The target is methylated-DNA--protein-cysteine methyltransferase.

Target sequence: MNTQTEFSQEVLKLIKSIPRGKVITYGDIARLAGHPHGARGVGWLLHSCTKSHNLPWQRVLKSRGALSFPANSHHYLLQKELLEKEDIIIINGHVDLKKYSWDGEP

Starting minibinder sequence: QSFEDRALKFGEEVYKLSDEEFDKRFEEFFEEMKKMLAEDPGNKKLKEFVEYLSENVELLRYMAKAAGEDAAEEENN

All structures and binding effects described here are computed predictions rather than measurements.

Round 1. How would you characterise the effect of G11Y+V14E on binding, taking the starting design as the template?

Prediction: Very unfavourable; binding suffers greatly, and the template stays. In the binder's first helix, G11 lies just within reach of target F7, G41 and W44, while V14 rests against target R40. The variant cannot be placed reliably, so its contacts are unknown. Tyrosine may be too large for the space, but neither mutation is tested alone.

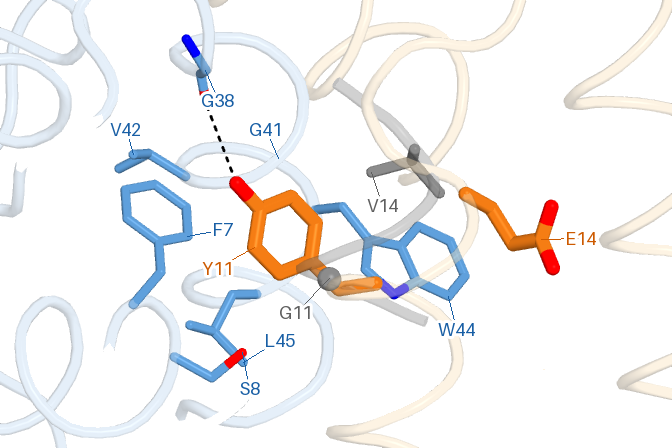
G11Y+V14E near target F7, G41, W44 and L45, with old side chains in gray, new ones in orange and target residues in blue. The close-ups each come from a single predicted structure, whose polar contacts are dashed; a bond that most other predictions lack is treated as absent in the text.

Round 2. Does A67I sacrifice binding strength?

Prediction: No, modelled strength improves, and the variant becomes the template. In the binder's third helix, A67 touches target Y26; isoleucine keeps that contact and reaches target A39, probably filling the space better. Elsewhere, binder V14 meets target G41, while binder F22 leaves target R40.

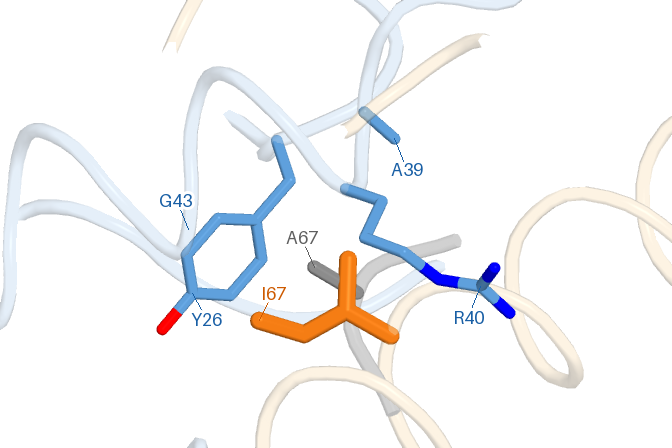
A67I beside target Y26, A39, R40 and G43.

Round 3. Does the Y15W+N77Q variant lose affinity for the target?

Prediction: No, it gains predicted affinity, and both mutations enter the template. In the binder's loop, W15 gives up tyrosine's hydrogen bond to target H35 but still lies against target F7, H35 and G38, adding H37 and G41. Binder position 77, previously free, now grazes target R64. The broader ring is a plausible cause, though this round cannot separate the mutations.

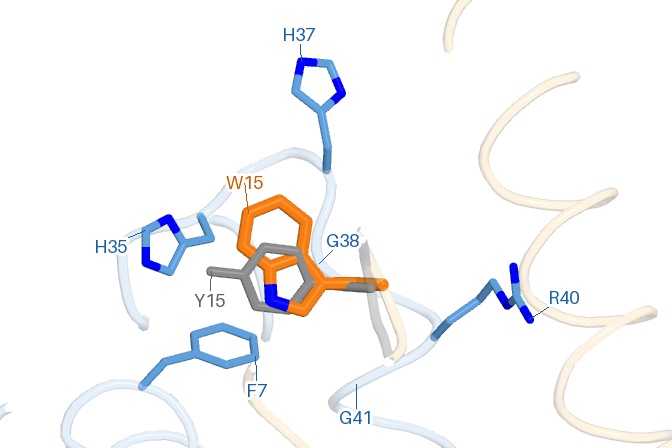
Y15W among target F7, H35, H37, G38 and G41.

Round 4. Could you please tell me whether E39A loses or gains affinity relative to the template?

Prediction: Neither; computed affinity is about the same, and the template is kept. Binder position 39, in the second helix, makes no lasting target contact as glutamate or alanine, which probably explains the indifference.

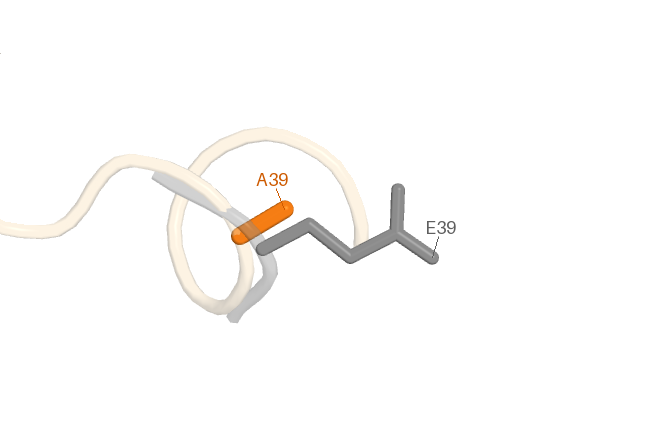
E39A, with no target residue close enough to draw.

Round 5. May I ask whether L8Y+Y62K should bind worse than the template?

Prediction: Yes, it is expected to bind far worse and is dropped. In the first helix, binder L8 touches target T5 and S8, with a backbone hydrogen bond to S8. Tyrosine instead meets target L12, L45, C49 and T50 and hydrogen-bonds to H53. In the third helix, lysine loses the contact binder Y62 makes with target P70. Binder K9 and E12 also lose hydrogen bonds. Either a disturbed first helix or the missing ring against proline could be responsible.

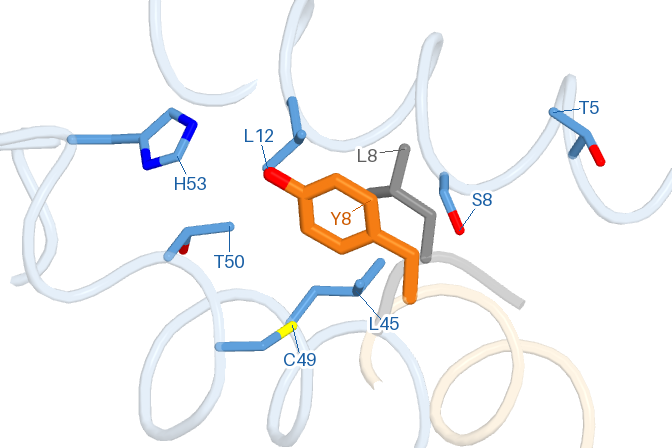
L8Y with target T5, S8, L12, L45, C49 and H53.

Round 6. Is binding gained or reduced with E4N+E12L?

Prediction: Modelled binding is sharply reduced, so the template stands. In the first helix, binder E12 hydrogen-bonds to the backbone of target E6, F7 and S8 and to the S8 side chain. Leucine cannot make these bonds and retains only contact with F7. Binder position 4 has no stable contact either way. Losing a carboxylate suited to the start of a target helix is the likelier cause, although it is not isolated.

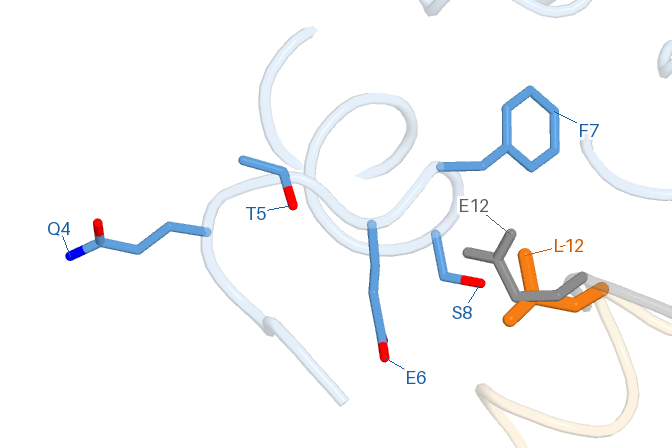
E12L beside target Q4, T5, E6, F7 and S8.

Round 7. How would you characterise the effect of Y52N+D70Y on binding?

Prediction: Strongly unfavourable; computed binding falls steeply, and neither mutation is kept. Both lie in the third helix. Binder Y52 rests on target H47 and S48 and hydrogen-bonds to the H47 backbone, whereas the shorter asparagine hardly reaches them. Binder D70 touches target K62 and hydrogen-bonds to the backbone and side chain of target S63; tyrosine merely leans on S63. Either loss could matter.

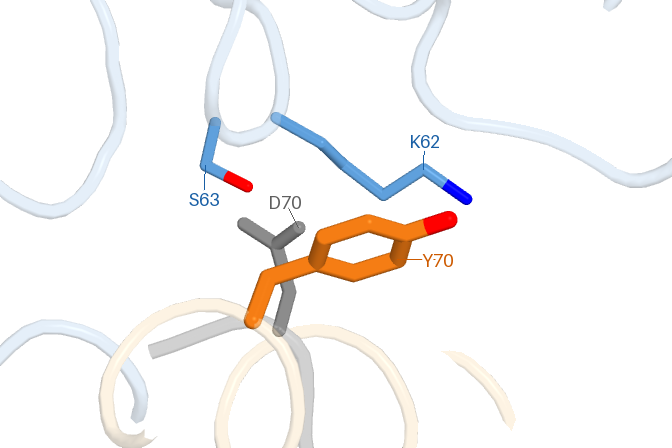
D70Y next to target K62 and S63.

Round 8. Does I67A sacrifice binding strength?

Prediction: Yes, predicted strength is sacrificed, so I67 stays. Alanine still touches target Y26 and A39, but presumably fills less space. Binder W15 also parts from target G41, and a backbone hydrogen bond to target R40 passes from binder A64 to S18. The result agrees with round 2.

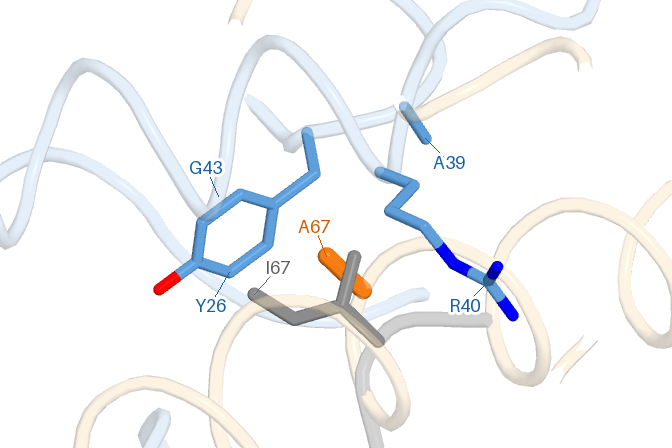
I67A beside target Y26, A39, R40 and G43.

Round 9. Does the S54A+V57R variant lose affinity for the target?

Prediction: No, it gains modelled affinity and becomes the template. Neither third-helix position holds a target contact before or after, so local contacts do not explain the gain. The binder shifts, however: its F3 meets target H53, and its E4 touches target L12 and hydrogen-bonds to H53. Binder L8 loses its contact with target T5 and its backbone bond to S8, and binder K9 its bond to target Q4. The benefit may come from this repositioning.

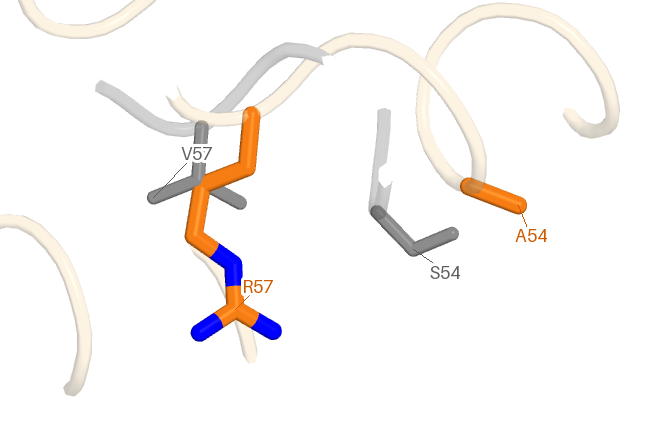
S54A+V57R, with no target residue near enough to show.

Round 10. Would you kindly say whether W15Y loses or gains affinity relative to the template?

Prediction: Neither; expected affinity is about level, and W15 remains. In the shifted pose, this binder loop residue rests only against target R40, a role either aromatic ring seems able to fill.

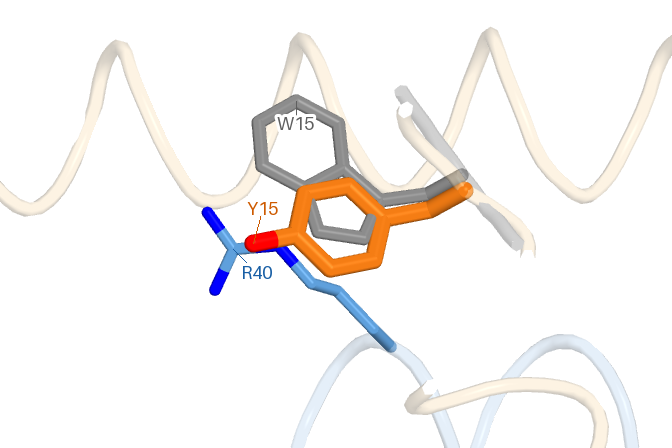
W15Y next to target R40.

Round 11. May I ask whether E74L should bind worse than the template?

Prediction: Yes, it is predicted to bind worse and is set aside. Late in the third helix, binder E74 only brushes target G27 and S63, and leucine brushes S63 and R64. These faint contacts explain little. The pose moves, restoring binder L8's earlier contacts but breaking those of binder F3 and E4 around target H53 and L12, which may account for the loss.

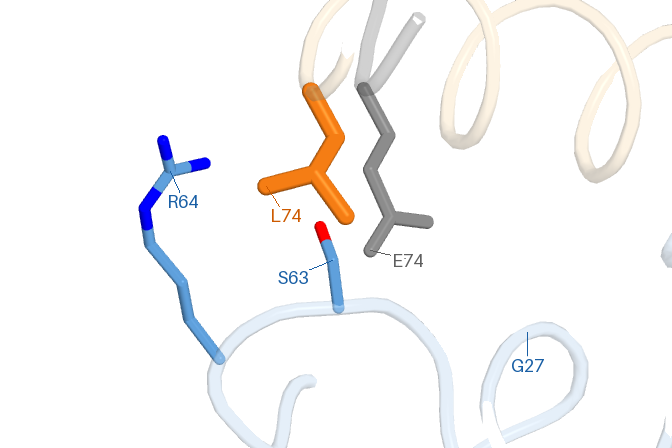
E74L near target G27, S63 and R64.

Round 12. Is binding gained or reduced with E48D+I67L?

Prediction: Computed binding is greatly reduced, and the template is unchanged. In the third helix, binder E48 touches target S52, while the shorter aspartate only skims target K51. Binder I67 sits against target Y26 and G43; leucine keeps Y26 but trades G43 for A39 and R40. The pose again shifts, pulling binder F3 and E4 off target H53. Both mutations conserve chemistry, suggesting that length or branching matters at one position or both.

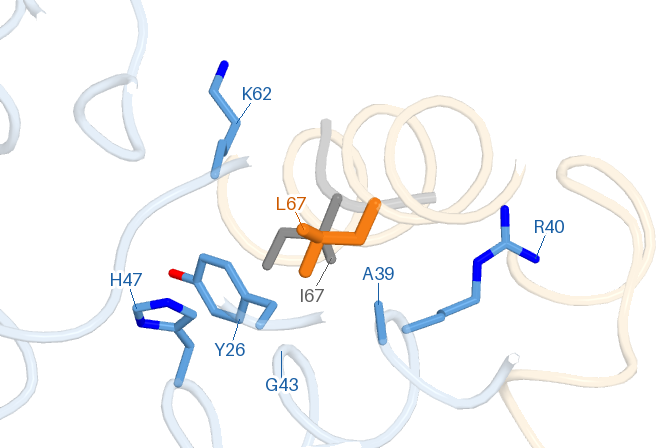
I67L among target Y26, A39, R40 and G43.

Round 13. How would you characterise the effect of W15R on binding?

Prediction: Unfavourable; modelled binding suffers, and W15 is retained. Arginine in the binder's loop still touches target R40 but brings positive charges together, and binder G68 loses its backbone hydrogen bond to R40. Repulsion is the likelier explanation, since W15Y loses that same bond without evident cost.

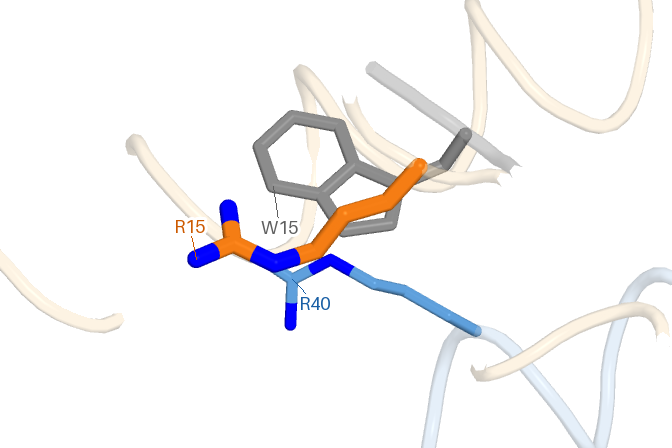
W15R next to target R40.

Round 14. Does E4L+Y52E sacrifice binding strength?

Prediction: Yes, expected strength falls, and the template stays. At binder position 4, leucine keeps target L12 and H53 and adds L45, but cannot hydrogen-bond to H53. At binder position 52, glutamate keeps target S48 and K51, adds C49 and bonds to the backbone of T50, K51 and S52. Binder L8 meanwhile leaves target L45. The additions may fail to repay the lost H53 bond or aromatic ring.

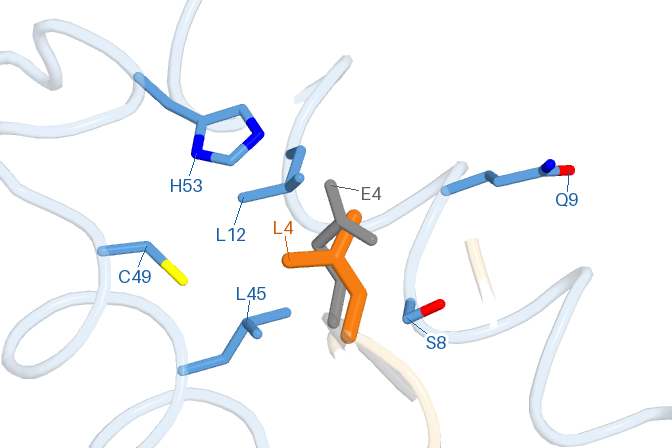
E4L with target L12, L45, C49 and H53.

Round 15. Does the E12V+M63H variant lose affinity for the target?

Prediction: Yes, predicted affinity is lost, and the variant is discarded. Binder E12 now only grazes the target, and valine settles against target F7. In the third helix, binder M63 lies on target H47 and F69; histidine keeps both, adds Y26 and G43, and hydrogen-bonds to Y26 and H47. Yet the pose shifts, separating binder F3 and E4 from target H53. That movement, or the cost of burying a polar ring, may outweigh the new bonds.

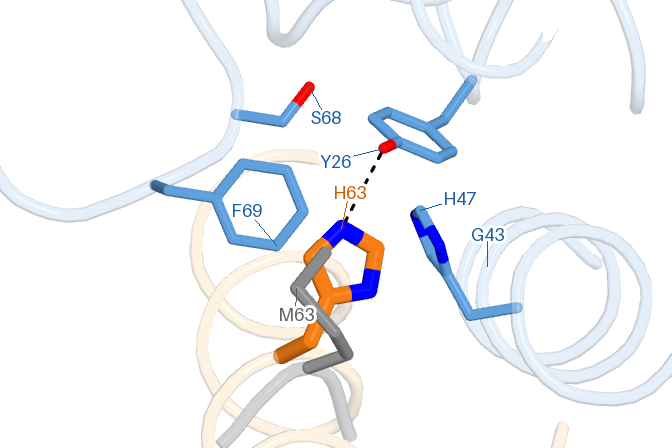
M63H among target Y26, G43, H47 and F69.

Round 16. Could you please tell me whether E48A loses or gains affinity relative to the template?

Prediction: It loses computed affinity, so E48 stays. Alanine gives up the contact with target S52, and the binder shifts, regaining its earlier L8 contacts while its F3 and E4 leave target H53. As round 12 also suggests, glutamate's reach may help hold the pose.

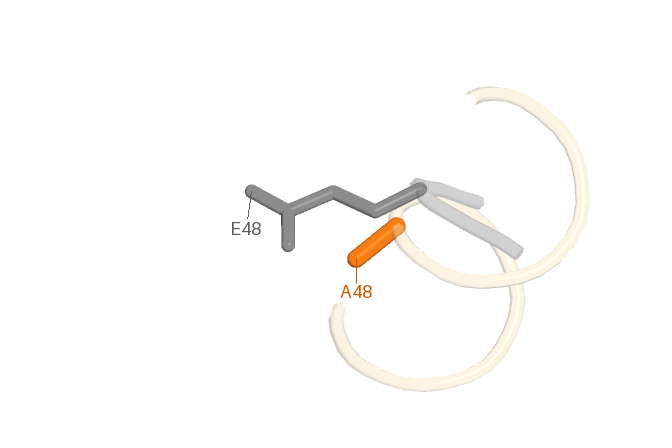
E48A, with the old binder laid onto the new pose and no target residue close enough to draw.

The best design is the template from round 9, carrying Y15W+S54A+V57R+A67I+N77Q. It is predicted to bind far better than the start, with a confidently modelled interface.

Final sequence: QSFEDRALKFGEEVWKLSDEEFDKRFEEFFEEMKKMLAEDPGNKKLKEFVEYLAENRELLRYMAKAIGEDAAEEENQ

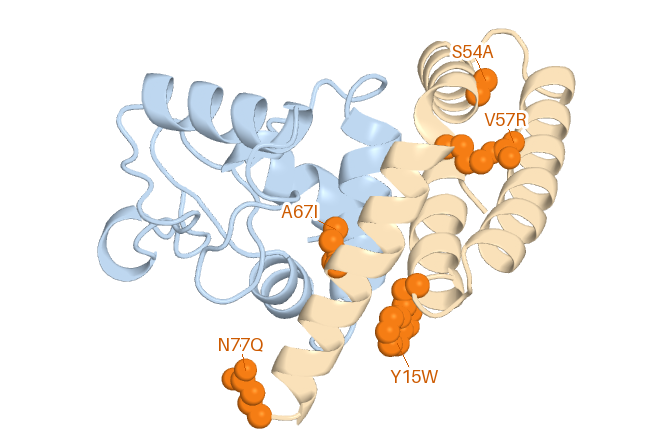
The whole final complex, with the target pale blue, the binder pale orange and side chains that differ from the start as orange spheres.

The predictions favour a hydrophobic centre: binder F10, F22, F26, L60 and A64 around target W44, binder F49 and Y52 against target S48, and binder L59, Y62 and M63 against target F69. Much of this is inferred from contacts alone. Single mutations support isoleucine over alanine at binder position 67, beside target Y26, and an aromatic ring at 15, beside target R40.

Around that centre, they favour acidic binder residues: E4 bonding to target H53, D70 to target S63, E48 reaching target S52 and, in the earlier pose, E12 bonding to the target backbone. Of these, only E48 is tested alone. They also favour keeping binder E74 and the A54 and R57 pair, which may act through the pose.

The predictions argue against positive charge at binder position 15 and shortening at 48 and, less certainly because the mutations come in pairs, against bulky rings at 8, 11 or 70, histidine at 63, leucine at 67 and removing the rings at 52 or 62.